# Shaping a minibinder against a ParD family antitoxin

The surface covered by the binder lay in the C-terminal half of a ParD family antitoxin, from a type II toxin-antitoxin system. It comprised two helical stretches, the loop between them and the end of the chain. The binder was a helical miniprotein of 71 residues.

Target sequence: MTVKASVSISDQQDAFARRLVEEGRYSSVSAVVQQGLELLREQTEMKEAELAALRGLIEERSKGPFLNAEESSRRIDALIARKKAEYGF

Starting binder: SEKEKALEIFEAGFKLIESGASPEEILKIIKEMKKSGNKKIIKAGLILLLQFLNKEKGKYPAPEDFEDLFD

Folding the sequences together gives this model.
Amino acid sequence: MTVKASVSISDQQDAFARRLVEEGRYSSVSAVVQQGLELLREQTEMKEAELAALRGLIEERSKGPFLNAEESSRRIDALIARKKAEYGF
Amino acid sequence: SEKEKALEIFEAGFKLIESGASPEEILKIIKEMKKSGNKKIIKAGLILLLQFLNKEKGKYPAPEDFEDLFD
Repeated sequence: MTVKASVSISDQQDAFARRLVEEGRYSSVSAVVQQGLELLREQTEMKEAELAALRGLIEERSKGPFLNAEESSRRIDALIARKKAEYGF
Repeated sequence: SEKEKALEIFEAGFKLIESGASPEEILKIIKEMKKSGNKKIIKAGLILLLQFLNKEKGKYPAPEDFEDLFD
């Protein structure tokens, strides 16, 4: 089911889309735009799934023992220092 | 590199949390890190969010348990 929508695109975006149509890779500028939206949707869904998985991991690992604020700060500073040394900066 | 950028952003956000930056400032930084689309920056942002939320509870997870997320 296709919905008609009006959108504004840049001159560079229009030129690029028309080149792809002229090369025979797409049937129309509309087809190029539709494919671009599909790729963006897929990328967005992948990032959201990764974020949800990461949140779950953090919650799973956060069972304790828990630290107070002072000890947490010292350990985070130490972690940062170790990683800076590992990365060489 | 992505690792260096993620660590630098994590360090800056953590220091803002320690300095008592407003919740609006912290959430803005975390939101921008999430928008980056970079896996390591997003992971750093989630660790910052956890630290920010746990600050009010006075309970902090051991950061070593998450150290590999920067690898």

All structures and binding effects described here were computed, and none was checked by experiment. Each design was made from the working design, the best one up to that point, and compared with it. Replacements always refer to the binder.

## The binder's terminal helices and tail

The starting binder could not be placed reliably on the target, so none of its residues had contacts that could be assigned. The first design, D71N, exchanged the acid at the binder's C-terminus for a neutral amide. This was predicted to be deleterious. The placement remained uncertain, offering no structural explanation, and the replacement was dropped.

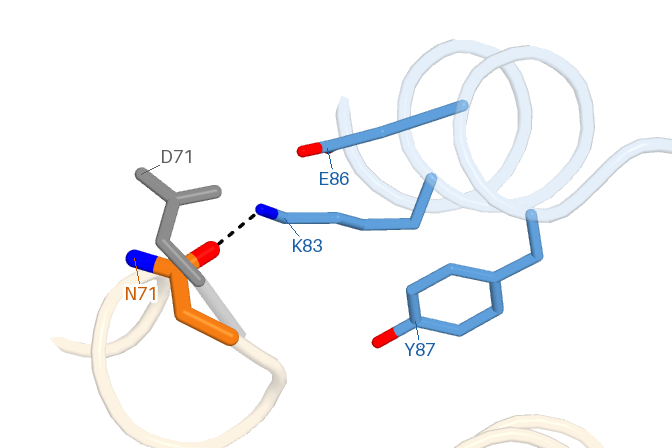
D71N is shown near target K83, E86 and Y87, with the old side chain gray, the new one orange and target residues blue. Each close-up shows one of several predicted models, with close polar atoms joined by dashes; the text follows the consensus of the predictions, so the two can differ.

The next design combined F14L, which removed an aromatic ring from helix 1, with D68E, which lengthened an acid in helix 4. It was a poorer predicted binder than the start. With no dependable model of either complex, the cause could not be traced.

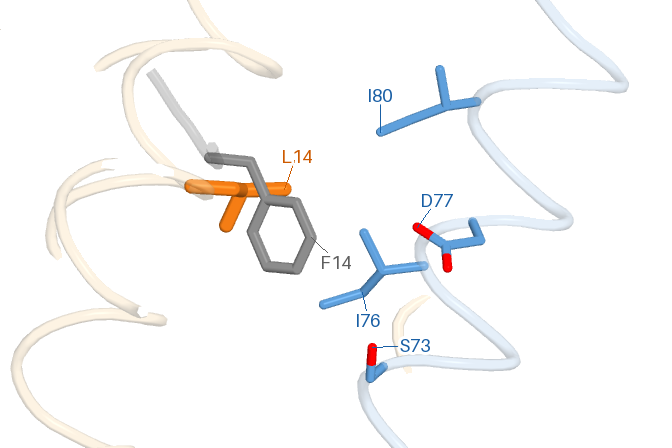
F14L is shown with target S73, I76, D77 and I80.

L7F and E11G enlarged one side chain and removed another a turn away in helix 1. Together they were predicted to be neutral. The binder still lacked a settled position, and the starting sequence was retained.

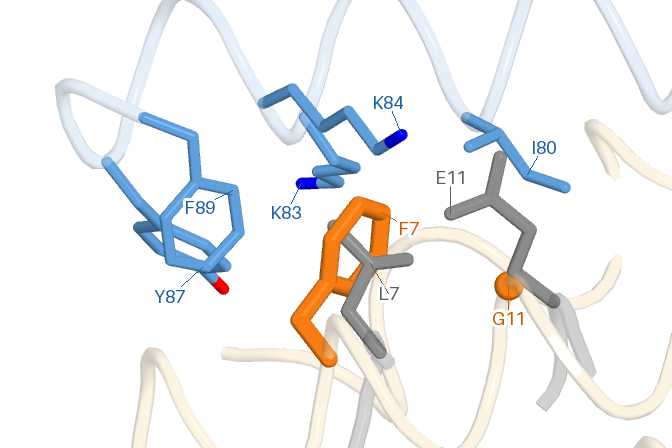
L7F and E11G appear beside target I80, K83, K84, Y87 and F89.

Three charged residues became uncharged in the following design: E4N in helix 1, K43N in helix 3 and E67Y in helix 4. The set was predicted to be harmful. No trustworthy contacts emerged to explain why, and it was discarded.

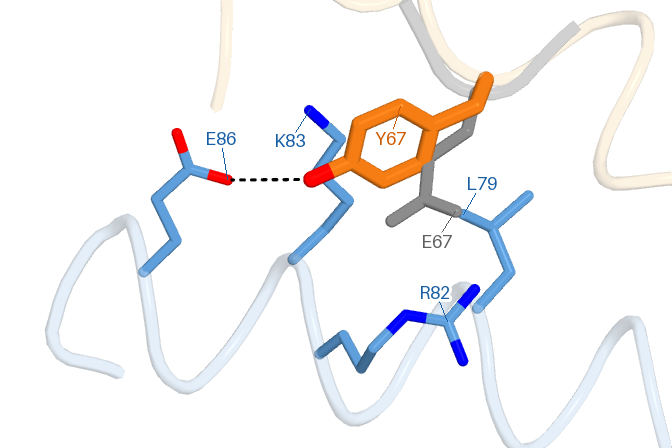
E67Y is drawn with target L79, R82, K83 and E86.

K3R kept the positive charge near the start of helix 1 but exchanged an amine for a guanidinium group. This design was a better predicted binder. It also took up a well-defined position, with R3 lying against target Y87. The flat guanidinium group can pack favorably on an aromatic ring, which may have helped, although one contact hardly explains the settling of a whole interface. The K3R variant became the working design.

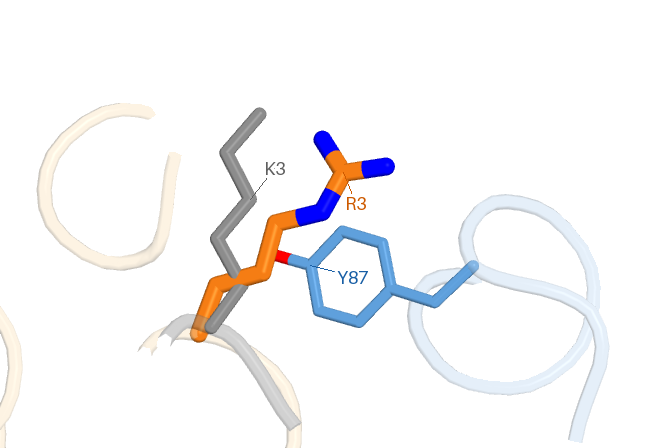
K3R is shown next to target Y87.

## Contacts along the target's helices and chain end

In the working design, binder E18 in helix 1 formed a hydrogen bond with target S73, while binder F66 in helix 4 rested on target I58, R61 and S62. E18T and F66L shortened both side chains. The pair was predicted to be strongly deleterious, and the binder lost its defined position. Threonine may have fallen short of the serine, or leucine may have covered less surface than the ring, but the two effects could not be separated.

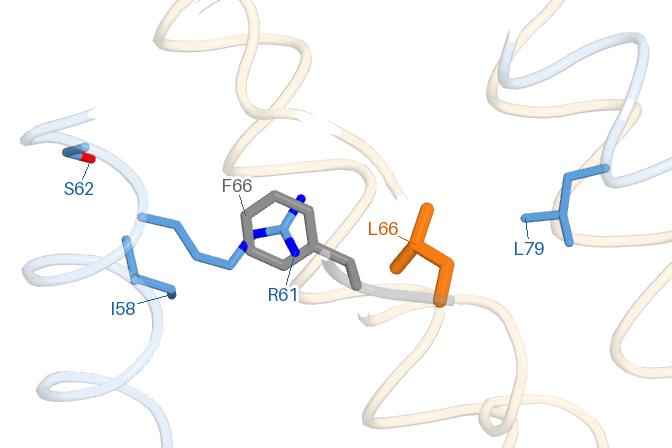
F66L is shown with target I58, R61, S62 and L79.

D71N was then tried with R3 present. Binder D71 now made a salt bridge with target K83 and a hydrogen bond with target Y87, while lying close to the like-charged target E86. The variant was predicted to bind far more weakly and had no reliable placement. Asparagine can still form hydrogen bonds but carries no charge, so attraction to K83 probably mattered more than repulsion from E86.

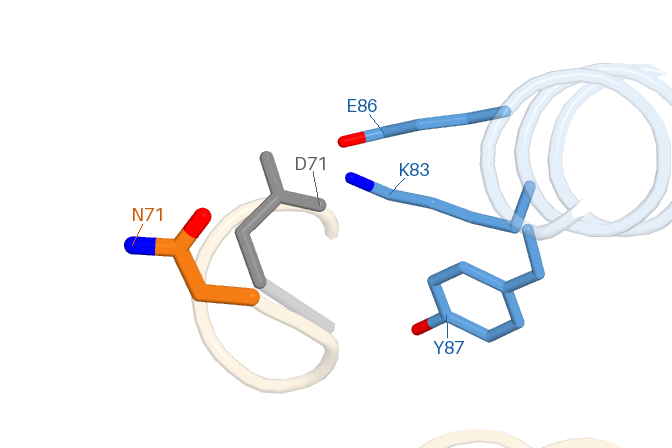
D71N is drawn beside target K83, E86 and Y87.

Binder E8 in helix 1 lay against target F89, and binder A62, in the loop before helix 4, only grazed target P65, L67 and R75. Trimming them with E8D and A62G was predicted to be very harmful. The modeled complex became uncertain. A shorter acid may have lost contact with the ring, and glycine may have loosened the loop, though neither was tested alone.

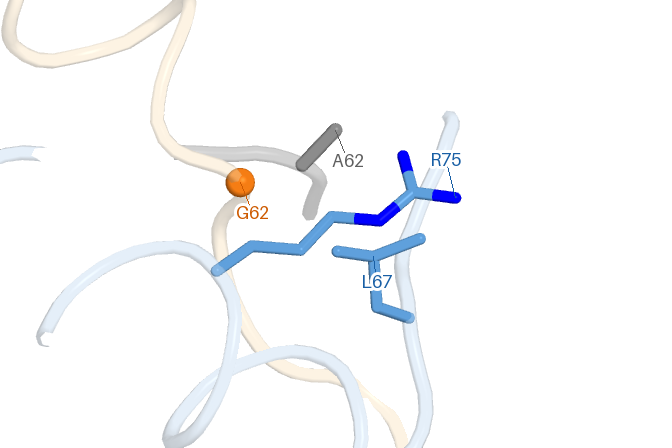
A62G appears with target L67 and R75.

L7A cut back a helix 1 leucine that nestled among target I80, K83, K84, Y87 and F89. The result was a poorer predicted binder, with no clear position on the target. A methyl group probably could not fill this patch of nonpolar side chains and lysine stems. The earlier design containing F7 had been neutral, but it carried another replacement and had no defined interface, so it revealed little about the room available.

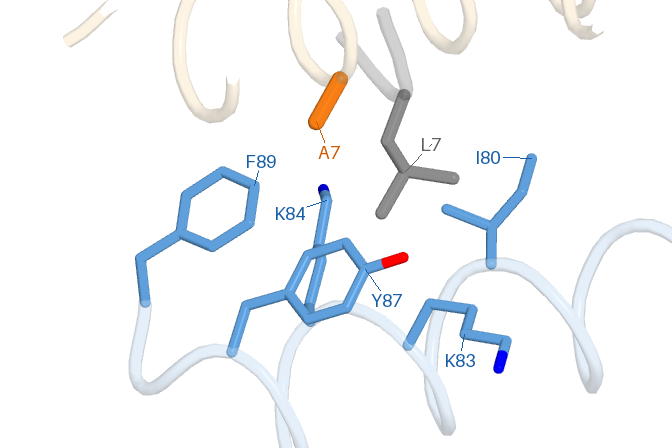
L7A, laid onto the earlier design's pose, is shown with target I80, K83, K84, Y87 and F89.

## The binder's loop and its flanking contacts

Binder Y60 formed a backbone-to-backbone hydrogen bond with target L67 and lay across target L67, N68, A69 and S72. Y60F removed its hydroxyl, while A62I put a branched side chain at the lightly touching position nearby. This design was predicted to bind much more weakly, and its placement was unreliable. The hydroxyl may have suited the partly polar surroundings, or isoleucine may have constrained the loop. The known hydrogen bond gave no explanation, since it did not use the hydroxyl.

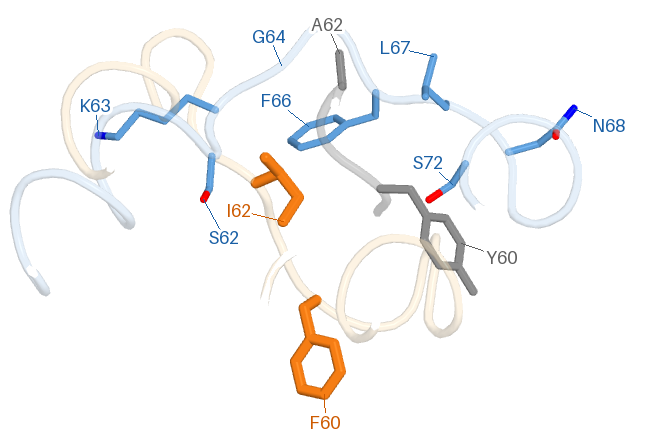
Y60F and A62I, laid onto the earlier design's pose, are shown near target F66, L67, N68 and S72.

Binder E11 touched target I80 and formed a salt bridge with target K84, while binder E64 in helix 4 paired with target R75. E11S and E64D together were predicted to be highly deleterious, leaving no dependable complex. Serine could not keep the first salt bridge, and aspartate may have been too short for the second. Either could have accounted for the decline.

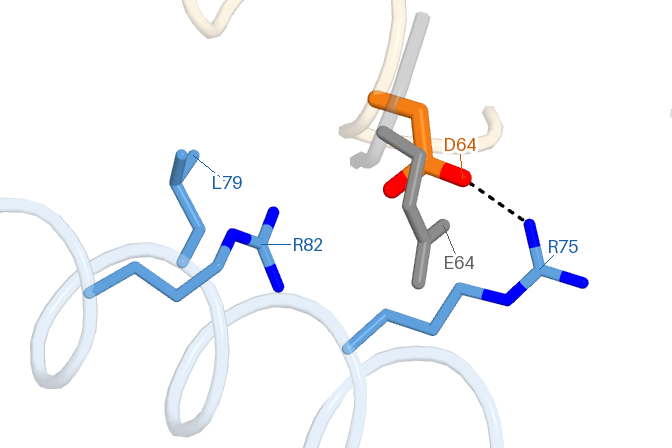
E64D is drawn with target R75, L79 and R82.

D71G removed the terminal side chain altogether, at the residue that engaged target K83 and Y87. It gave a much poorer predicted binder whose position was unresolved. Glycine and asparagine differ greatly in size but both lack the side-chain charge, which strengthened the inference that this site favored an acid.

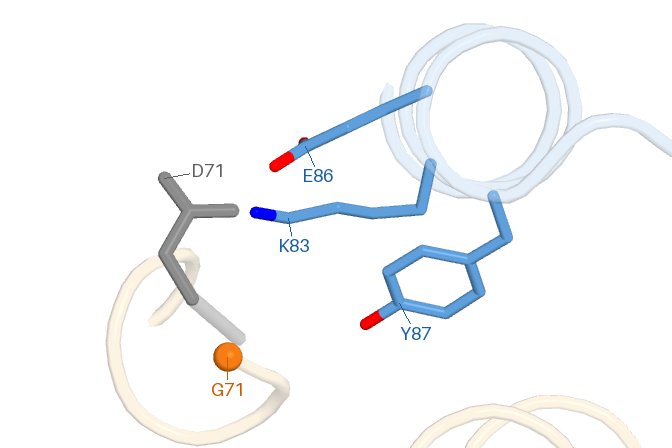
D71G is shown beside target K83, E86 and Y87.

Q51E introduced a charge in helix 3 where the glutamine touched target I76. It came with Y60I, which replaced the ring spread over target L67, N68, A69 and S72. The combination was predicted to be severely harmful, and no firm placement survived. A carboxylate beside a nonpolar residue can be costly to desolvate, and isoleucine offers less flat surface than tyrosine, so both were plausible causes.

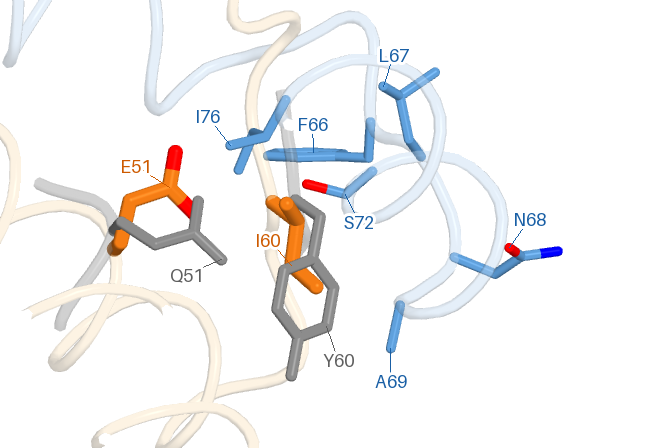
Y60I and Q51E appear with target F66, L67, N68, A69, S72 and I76.

The next design carried F14K, D65E and E67D. Binder F14 had rested on target S73 and I76, and binder D65 had made a hydrogen bond involving backbone with target R61. Binder E67 had touched target L79 and formed salt bridges with target R82 and K83. The variant was predicted to bind more weakly, and its contacts could not be assigned. Placing a charge beside I76 or altering the reach of either acid might have been responsible. The working design still carried only K3R.

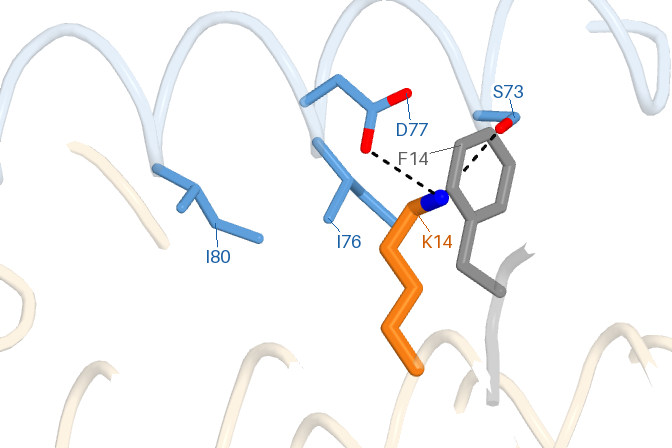
F14K is shown with target S73, I76, D77 and I80.

## Around the target's central helix and loop

K39F, A62K and L69Y were introduced together. Binder K39 in helix 3 had formed a salt bridge with target E50, binder A62 had skimmed target P65, L67 and R75, and binder L69 in helix 4 had touched target I58. This design was predicted to bind far more tightly and became the working design.

The new F39 lay against target K47 and E50, K62 against target L67, and Y69 against target E50 and L54. Binder K43 took over the salt bridge with target E50, and binder I47 gained contact with target L54. An unfavorable approach of binder K34 to target R55 disappeared, as did the contact of binder P61 with target S62 and the backbone hydrogen bond between binder D65 and target R61. The two rings probably extended the packing along the target helix while K43 kept E50 paired, but no single replacement could be given the credit.

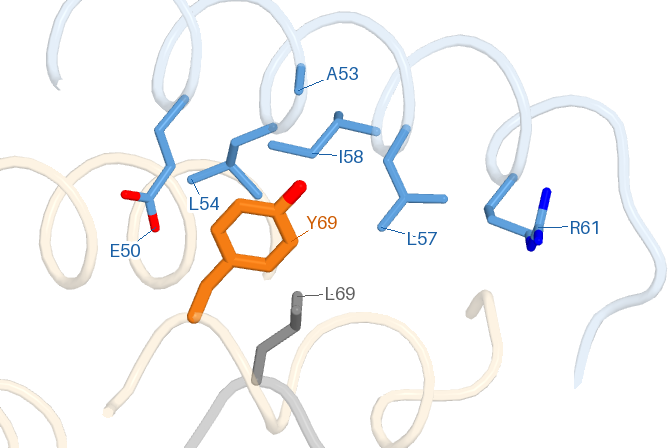
L69Y is drawn with target E50, A53, L54, L57, I58 and R61.

Binder E4 lay against target Y87 and F89, and binder L46 in helix 3 touched target L54, R55 and I58. E4K reversed the charge of the first, and L46I moved the branch point of the second. The pair was predicted to be beneficial and was carried forward. K4 kept both aromatic neighbors, whereas I46 touched only target L54, a residue that binder K43 no longer reached. Lysine may have suited the aromatic rings better than glutamate, but the contacts themselves did not explain the gain.

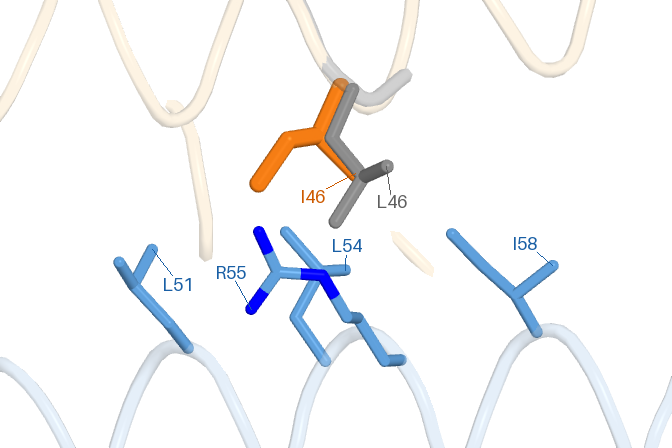
L46I appears with target L51, L54, R55 and I58.

K59Y, Y60Q and P61M rewrote three consecutive loop residues. Binder K59 had touched target F66, binder Y60 had held its backbone bond and packing at target L67, and binder P61 had rested on target R61 and F66. The set was predicted to be strongly deleterious, and the binder could no longer be placed with confidence. Losing the tyrosine ring and the rigid proline may have disturbed the loop's fit. The previous working design was kept.

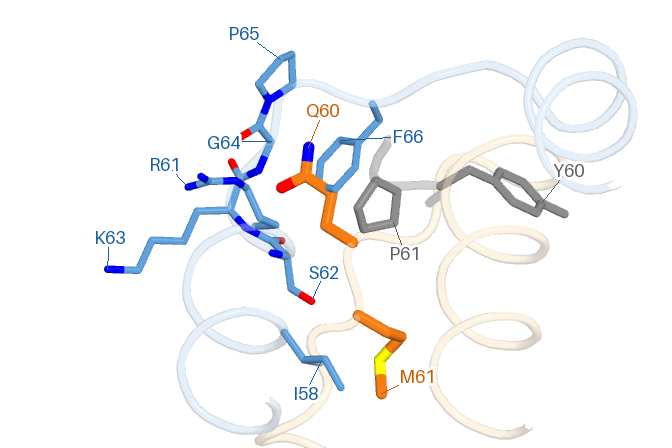
Y60Q and P61M, laid onto the earlier design's pose, are shown near target R61, S62, P65 and F66.

## The interface as a whole

The best design carried K3R, E4K, K39F, L46I, A62K and L69Y. It was a far better predicted binder than the start, with a confidently modeled interface.

Final binder: SERKKALEIFEAGFKLIESGASPEEILKIIKEMKKSGNFKIIKAGIILLLQFLNKEKGKYPKPEDFEDYFD

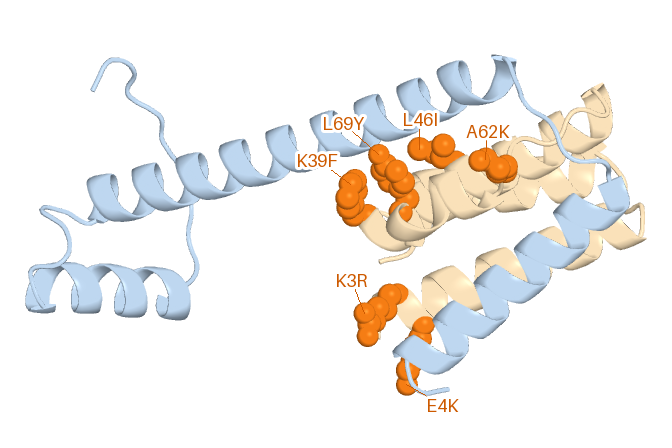
The whole complex is shown with the target pale blue, the binder pale orange and side chains that differ from the start as orange spheres.

The predictions favored broad packing across both target helices. At the target's C-terminal end, they favored arginine at binder position 3 against Y87, and leucine over alanine at position 7, among target I80, Y87 and F89. Binder F10 and F14 covered target I76. Along the other helix, aromatic residues at binder positions 39, 66 and 69 and aliphatic ones at 42, 46, 47 and 50 covered the stretch from target K47 to R61, although none of these was tested singly.

Complementary charges accompanied this packing. Binder E11, E64, D65, E67 and D71 paired with target K84, R75, R61, R82 and K83, respectively, and binder K43 paired with target E50. The evidence was clearest for keeping the acid at position 71. The predictions also argued against shortening the interfacial glutamates or replacing binder Y60 at the target's loop, with the caution that these changes were always made alongside others.